# Mutations in a minibinder against a RES domain-containing protein

The target is a RES domain-containing protein from Neisseriales.

Target sequence: MIAWRISRFEDLRGLGGIRARGRWHNAGQPIVYLADHAASAMLEMLVHSEFAVLPNTFTLLKVDIPDGLVQALDPAQLSADWRDDQEQTRALGDTWLAQAPGAVLRVPSALAVEGWNYLLNPVHPDAAACKILAAMQAPLDPRFRPG

Starting binder sequence: NFRARRYQRIARKSRATIDELRGGVKDPAEKASFERQKRALQAALRKLRAKVEELLALERAHAHHHRIRRVAAEVERLHQEAFELLMDLTRGIY

Folding the sequences together gives this model.
């Protein structure tokens, strides 16, 4: 399957996860966040940054994930308000990284209803089968910026 | 002015991000890397500020439109660079 990431770093080492926490992890461990579509990756970038801060272009990575590496998060593990409870989702992701049952976990997107994000565990042995197929400079439409 | 406001917003976001991440960096090698990236971002922001000020001065002086376009393009390039350095600090999105 194909997943998408906005990053100028053309690797899947997930070193940003050591420095910074995300929705599904606390800081201190490598992790890669991927989106189910290029548009959902752009949506993540837009909501993380103020519109006025955004650049004219961004680097988009096309990532191949072997389908057999993907496990789905059991939706029963999430409370009804999980989008507003990042302590819960961080704890689930931290546990998944520590137990390392697989290389890739599919989780629901907090931003796109019926959308998916994929967590890649870079230290899992099977992570090496995930590959960057392309790195592209994509334009950001100027209508996303005020003024 | 739109570009002055845009500079102020990325500068504010950069300060907030630096402050958010400072307390979580424990390993000496990672701390050194963070400090290098922080300094690079701050230098990029100074260059961007100076170029925005140059553009505003040219606009106030009603300078030739070719010169204004060239300096505006440099502002966009410097903004791109500052944003990429800011994202380097926050890799938690991707």
């Amino acid at each position: 399957m194909i997943a998408w990431r906005i990053s100028r770093f053309e690797d899947l080492r997930g070193l940003g996860g050591i420095r910074a926490r995300g929705r599904w992890h606390n800081a201190g461990q490598p992790i890669v966040y991927l989106a189910d579509h290029a548009a959902s990756a752009m949506l993540e970038m837009l909501v993380h940054s103020e519109f006025a801060v955004l650049p004219n272009t961004f680097t988009l990575l096309k990532v191949d994930i072997p389908d057999g590496l993907v496990q789905a998060l059991d939706p029963a593990q999430l409370s009804a308000d999980w989008r507003d409870d990042q302590e819960q989702t961080r704890a689930l992701g931290d546990t998944w990284l520590a137990q390392a049952p697989g290389a890739v976990l599919r989780v629901p997107s907090a931003l796109a209803v019926e959308g998916w994000n994929y967590l890649l565990n870079p230290v899992h042995p099977d992570a090496a089968a995930c590959k960057i197929l392309a790195a592209m400079q994509a334009p950001l439409d100027p209508r996303f910026r005020p003024g | 002015n739109f570009r002055a406001r845009r500079y102020q917003r990325i500068a504010r976001k950069s300060r907030a991000t630096i402050d958010e991440l400072r307390g979580g960096v424990k390993d000496p090698a990672e701390k050194a890397s963070f400090e290098r990236q922080k300094r690079a971002l701050q230098a990029a922001l100074r260059k961007l500020r100076a170029k925005v000020e140059e553009l505003l001065a040219l606009e106030r002086a009603h300078a030739h439109h070719h010169r204004i376009r060239r300096v505006a393009a440099e502002v966009e390039r410097l903004h791109q660079e500052a944003f990429e350095l800011l994202m380097d600090l926050t890799r938690g999105i991707y």

All structures and binding changes are computed rather than measured, reflecting how a structure prediction model judges each variant's interface.

## 1. S33→E

The mutation S33→E, in binder helix 2, gives a better predicted binder and becomes the running best. Like the serine, the glutamate only grazes target R19, while elsewhere binder E84 gains a salt bridge with target R8. A negative charge near an arginine may help, but the direct contacts do not explain the gain.

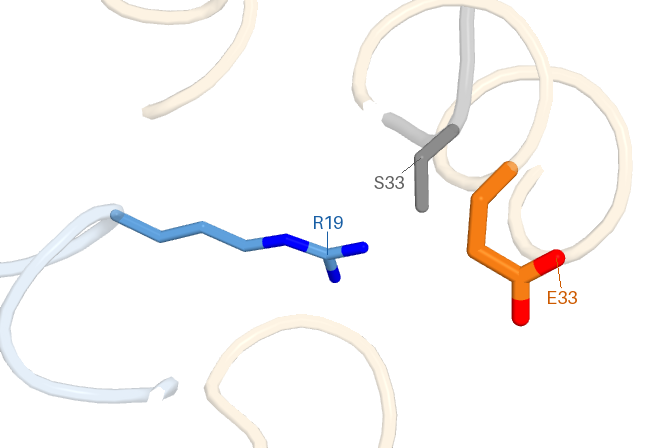
S33→E beside target R19, with the old side chain in gray, the new one in orange and the target in blue. These views use one predicted model apiece and draw its polar contacts as dashes; the text counts only contacts that most of the models share.

## 2. Q80→S

With Q80→S in helix 3, the modelled interface deteriorates, so glutamine stays. Binder Q80 rests against target P55 and hydrogen-bonds to the backbone of target N56 and T57, as well as to the T57 side chain. Serine hardly reaches these residues, suggesting that it is too short to maintain the network.

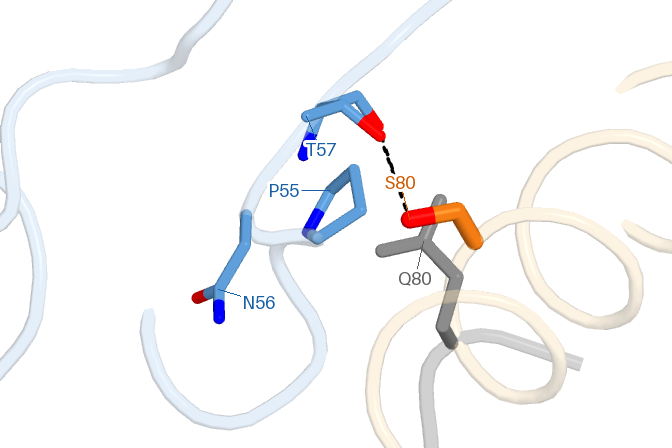
Q80→S with target P55, N56 and T57.

## 3. G24→N + F83→I

Together, G24→N + F83→I rank better, and both are carried forward. In the loop after binder helix 1, glycine has no stable contact, whereas asparagine hydrogen-bonds to the backbone of target R19 and lies against R19 and A27. In helix 3, isoleucine keeps the phenylalanine's contacts with target V53 and P55 and adds L54. Binder R6 loses its hydrogen bonds to the target backbone. The new loop anchor is a plausible source of the gain, but neither mutation is tested alone.

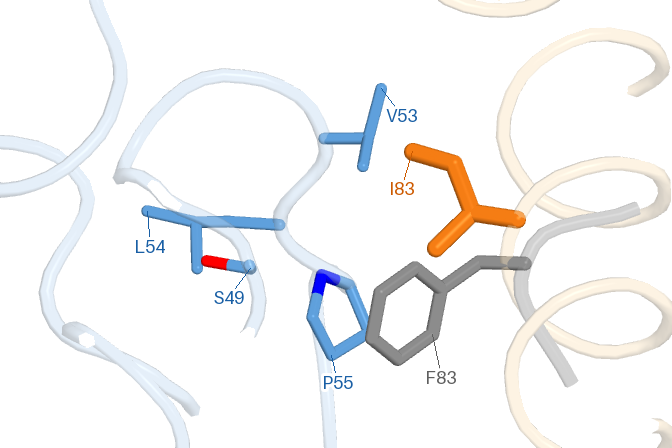
F83→I among target S49, V53, L54 and P55.

## 4. V25→L + R91→K

Predicted binding is essentially unchanged by the loop mutations V25→L + R91→K, and neither is kept. Leucine loosens the valine's contact with target R19. Lysine stays against target L15 and R19 but gives up packing with F9, and its backbone bonds to target G16 where the arginine's bonds to R5. A new salt bridge between binder E33 and target R19 may offset the lost packing.

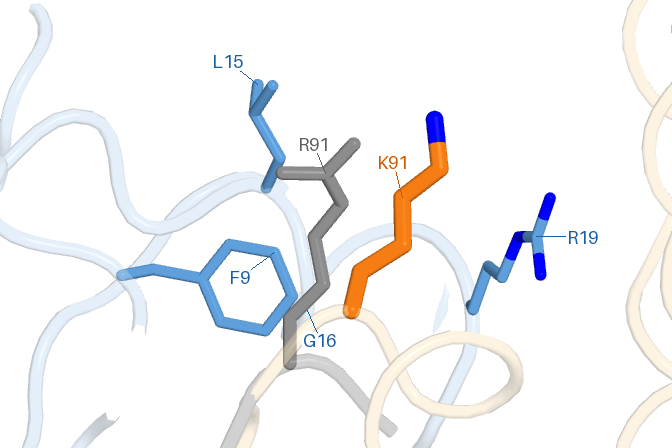
R91→K with target F9, L15, G16 and R19.

## 5. N24→V + Q37→I

The candidate carrying N24→V + Q37→I is far less likely to bind, by the model, and is set aside. Binder N24 in the loop and Q37 in helix 2 both hydrogen-bond to target R19. Their branched hydrocarbon replacements cannot form side-chain hydrogen bonds and only skim the target, and binder L21 also loses contact with R19. This region appears to favor polar partners, although the two effects cannot be separated.

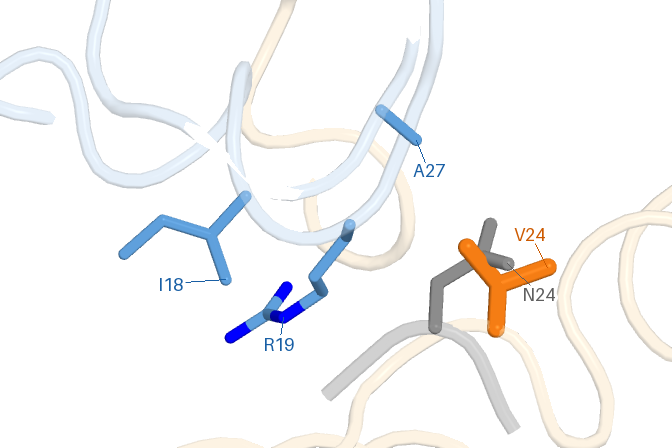
N24→V near target I18, R19 and A27.

## 6. K13→H + I93→L

K13→H + I93→L ranks about level with the running best, which stands. Histidine in helix 1 meets target V53 as lysine does. In the binder's C-terminal loop, leucine covers the same target residues as isoleucine: G16, A20, H25 and Y33. Such conserved packing is consistent with the neutral result.

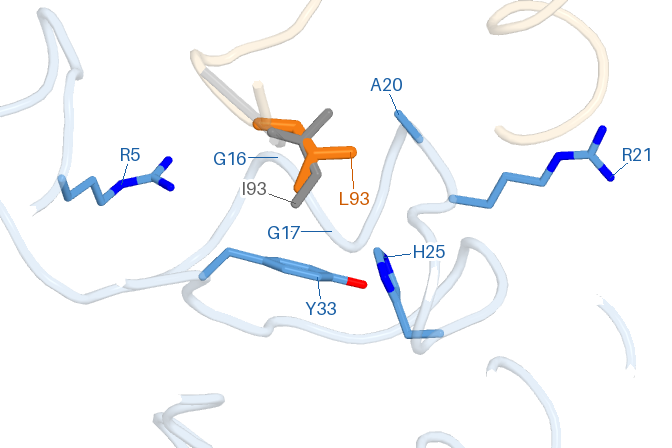
I93→L with nearby target residues, including G16, A20, H25 and Y33.

## 7. L21→E + N24→A

With L21→E + N24→A, the design is predicted to bind more weakly, and both mutations are dropped. Leucine in helix 1 lies against target R19 and A20, but glutamate makes little contact with R19 despite its complementary charge. Alanine removes the asparagine's hydrogen bond to the R19 backbone. Either loss could be responsible, and a new salt bridge from binder E20 to target R21 apparently does not compensate.

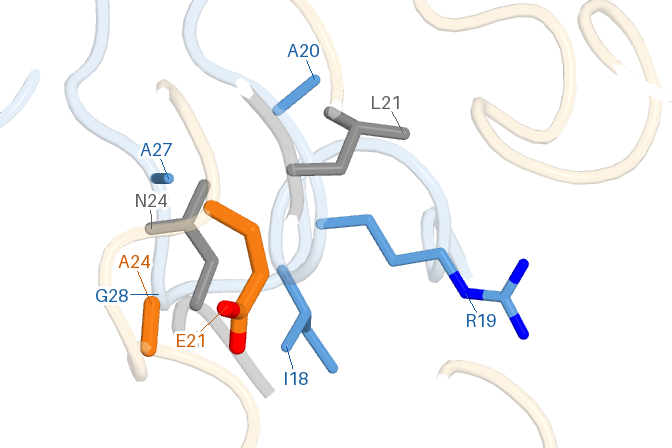
L21→E + N24→A with target I18, R19, A20, A27 and G28.

## 8. R91→L

On its own, R91→L in the C-terminal loop makes no appreciable difference to the ranking and is not adopted. Leucine retains packing against target F9, L15 and R19 and removes a positive charge close to target R13 and R19. It loses the contact with target G16, while the backbone bond to target R5 passes to binder I93. The arginine's charge therefore seems dispensable.

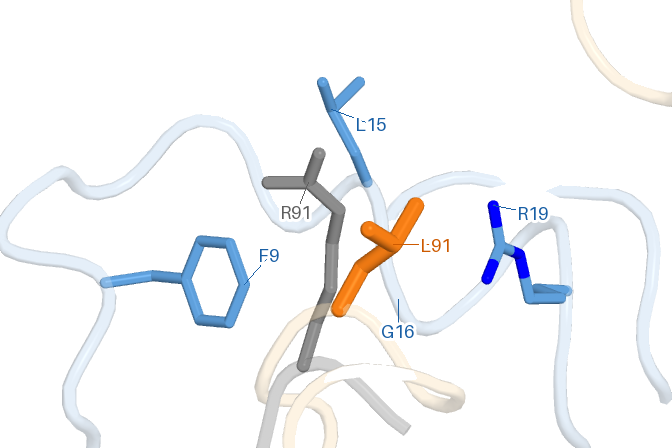
R91→L beside target F9, L15, G16 and R19.

## 9. I93→D

I93→D, in the same loop, yields a comparable predicted binder, and the running best keeps isoleucine. Aspartate gives up packing against target A20, H25 and Y33, stays against G16 and forms a salt bridge with target R5. Binder R91 meanwhile loses its contacts with target R5 and F9. The new charge pair may roughly balance these losses.

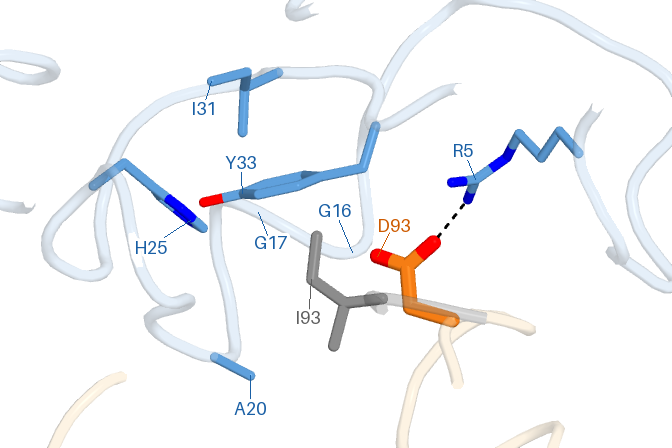
I93→D with surrounding target residues, including R5, G16, A20, H25 and Y33.

## 10. F34→Y

The modelled interface improves with F34→Y in helix 2, and this candidate becomes the running best. Both rings lie against target R19, and aromatic faces generally pair well with arginine. Tyrosine's hydroxyl may suit the polar surroundings, but no new contact appears to account for the improvement.

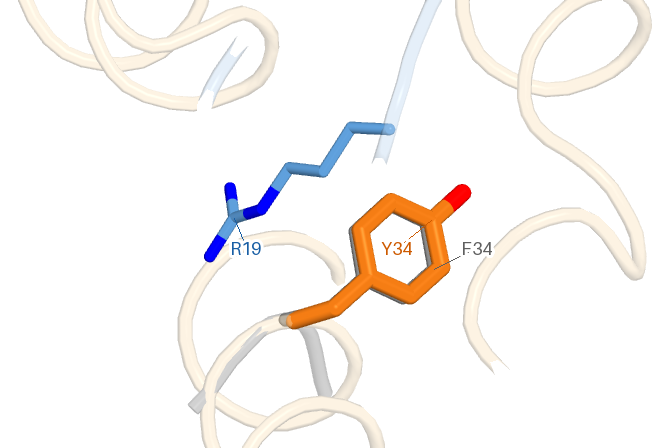
F34→Y next to target R19.

## 11. L21→Y + R91→E

L21→Y + R91→E ranks far worse and is discarded. Tyrosine in helix 1 preserves the leucine's contacts with target R19 and A20. Glutamate in the C-terminal loop replaces like-charge proximity with a salt bridge to target R19 and hydrogen-bonds to the backbone of target G16. Although it no longer packs against R19, and binder Q80 loses contact with target P55, these changes do not readily explain so large a drop. An added salt bridge is no guarantee of a better prediction.

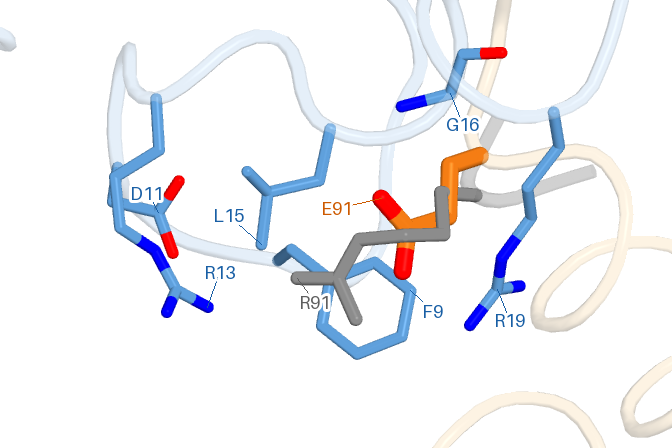
R91→E among target F9, D11, R13, L15, G16 and R19.

## 12. E84→W

After E84→W in helix 3, the design is about as likely to bind as before, by the model, so glutamate is retained. Tryptophan still lies against target R8 but exchanges the salt bridge for a hydrogen bond to the backbone of target T57. Binder Q80 also loses a hydrogen bond to target N56. The salt bridge seems replaceable, at least by a large side chain with contacts of its own.

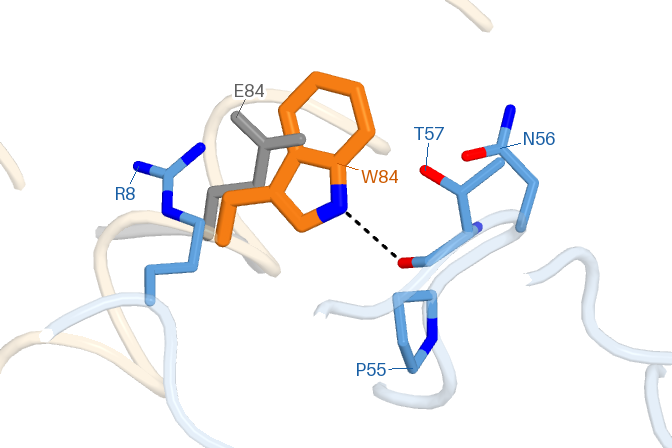
E84→W with target R8, P55, N56 and T57.

## 13. I83→F + R91→Y

The pair I83→F + R91→Y is predicted to bind more tightly and enters the running best. Phenylalanine, the starting residue at this helix 3 position, reaches target M45 in place of L54 while keeping V53 and P55. Tyrosine in the loop preserves packing against target F9, L15, G16 and R19 without the arginine's charge. It also hydrogen-bonds to R19, and its backbone bonds to target S7 as well as R5.

Elsewhere, binder Q80 gains hydrogen bonds to target T57 while losing some contact with N56. A neutral ring with a polar tip plausibly suits the partly hydrophobic, partly positive patch around binder position 91, but the credit belongs to the pair.

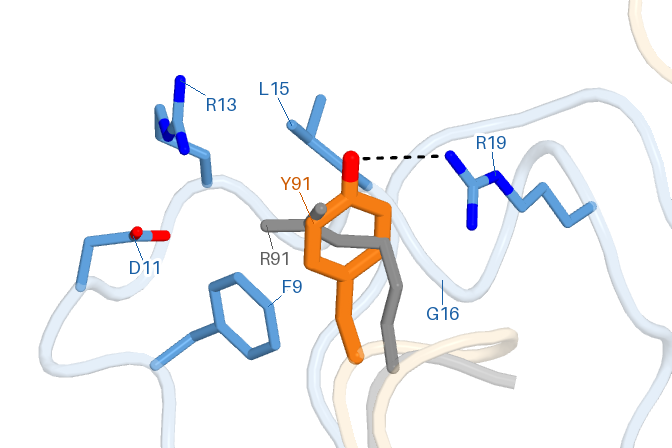
R91→Y among target F9, D11, R13, L15, G16 and R19.

## 14. T90→L

T90→L, at the end of helix 3, makes a much poorer predicted binder and is rejected. Threonine sits against target A20. With leucine, the model cannot place the binder reliably, so there are no new contacts to interpret. One possibility is that the larger side chain does not fit this close to the target.

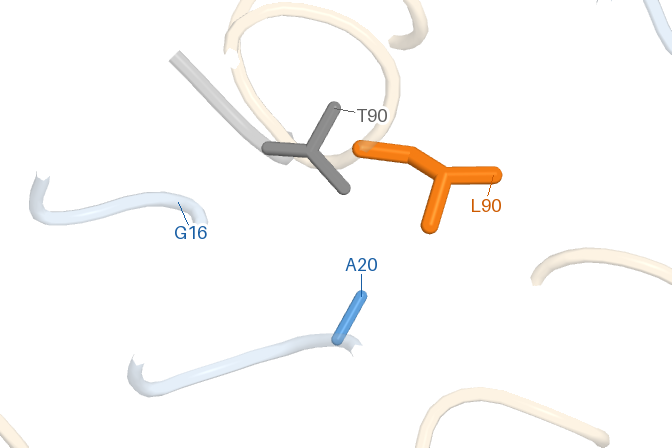
T90→L with target G16 and A20.

## 15. E84→S + L89→F

The ranking falls steeply with E84→S + L89→F, both in helix 3, and the running best is unchanged. Before mutation, binder E84 packs and forms a salt bridge with target R8, and the backbone of binder L89 hydrogen-bonds to target R19. The variant has no dependable predicted arrangement, leaving the cause uncertain. Serine cannot supply the salt bridge, and a bulky phenylalanine might displace the backbone near R19.

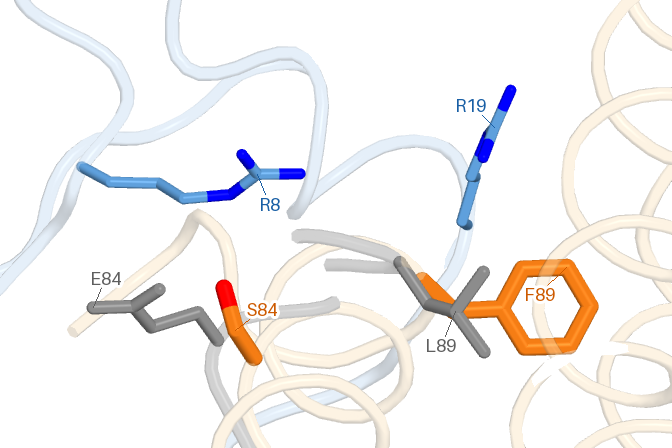
E84→S + L89→F with target R8 and R19.

## 16. Q80→R + I93→L

With Q80→R + I93→L, the modelled interface deteriorates sharply, and neither mutation is kept. Arginine in helix 3 touches target P55 and hydrogen-bonds to T57 and Q137, but lacks the glutamine's bonds to the target backbone. In this running best, binder I93 lies against target I6, M45 and H48, with a backbone bond to R5; leucine merely brushes target R5 and Y33.

I93→L is tolerated in candidate 6, which might point to Q80→R. However, the loop now occupies a different site, so either mutation could contribute.

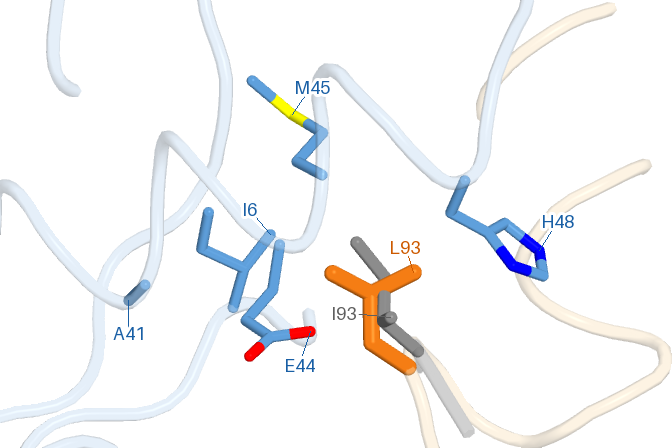
I93→L with target I6, A41, E44, M45 and H48.

## 17. Q80→P + I93→W

Much weaker binding is predicted for Q80→P + I93→W, which is also set aside. Proline touches target V53 but loses the glutamine's hydrogen bonds and may distort helix 3. Tryptophan leaves the isoleucine's site at target I6, M45 and H48 and makes only glancing contacts. The whole binder shifts, and its R6, R9 and I10 lose contacts with target L54, A52 and V53, respectively. Neither mutation can be singled out as the cause.

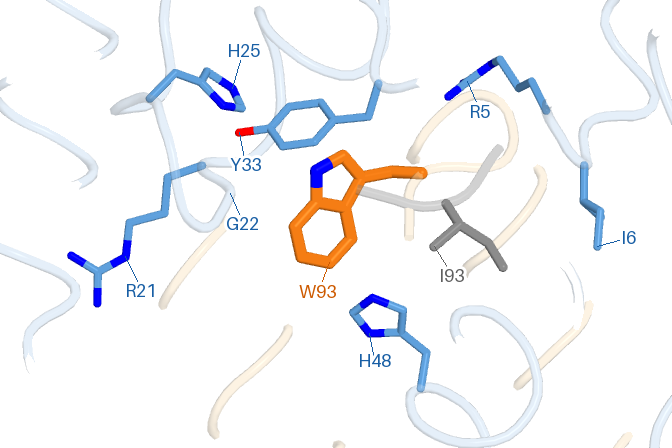
I93→W with target R5, I6, R21, G22, H25, Y33 and H48.

## 18. K13→Y + L21→A

The helix 1 mutations K13→Y + L21→A rank far worse and are not carried forward. Tyrosine packs and hydrogen-bonds with target H48, replacing the lysine's bond to that residue's backbone. Alanine still touches target R19 but no longer reaches A20. Binder V25, F83 and E84 also lose packing against target R19, M45 and R8, respectively. Every candidate that replaces L21 fares worse, which suggests that leucine fits well here, although each carries a second mutation.

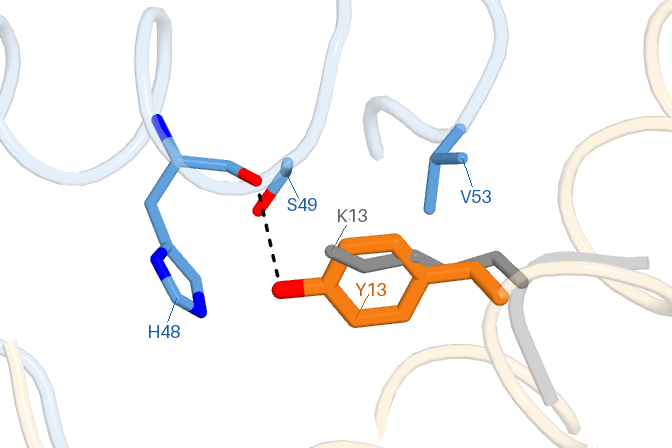
K13→Y beside target H48, S49 and V53.

## The best design and what the predictions favor

Candidate 13 is the best overall, ranking far better than the start, with a confidently predicted interface. It differs from the start by G24→N + S33→E + F34→Y + R91→Y, as position 83 has returned to phenylalanine.

Final binder sequence: NFRARRYQRIARKSRATIDELRGNVKDPAEKAEYERQKRALQAALRKLRAKVEELLALERAHAHHHRIRRVAAEVERLHQEAFELLMDLTYGIY

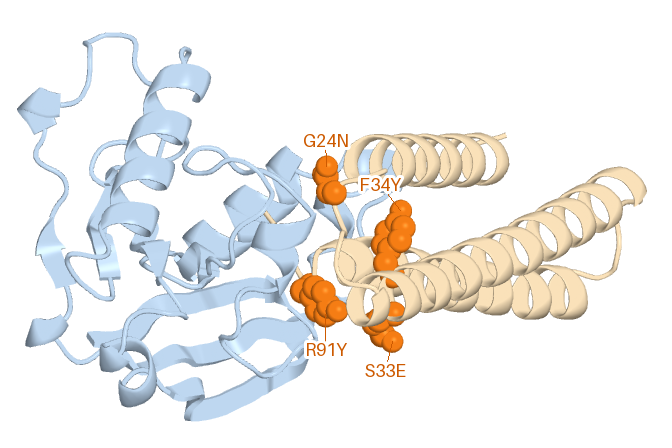
The whole final complex, with the target in pale blue, the binder in pale orange and the side chains that differ from the start as orange spheres.

The predictions favor surrounding target R19 with both packing and hydrogen bonds. The binder supplies leucine at 21, amides at 24 and 37, and tyrosines at 34 and 91, with glutamate nearby at 33. Single mutations support E33 and Y34, whereas the evidence for the others comes from pairs.

Along target V53 to T57, the model prefers glutamine at binder position 80, long enough to bond to the target backbone, and both hydrophobic residues tried at 83 cover target V53 and P55. Binder E84 and D88 pair with target R8, although tryptophan is tolerated at 84. At the binder's C terminus, the compact T90 meets target A20, I93 lies against target I6, M45 and H48, and Y94, which is never varied, covers a patch including target H25, I31 and Y33.

The clearest changes to avoid are shortening binder Q80 to serine and enlarging T90 to leucine. Paired mutations also argue against replacing L21, making 24 and 37 nonpolar, combining serine at 84 with phenylalanine at 89, and changing 80 and 93 together. Overall, the predictions favor close packing and preserved hydrogen bonds to the target backbone, and they do not reliably reward extra salt bridges.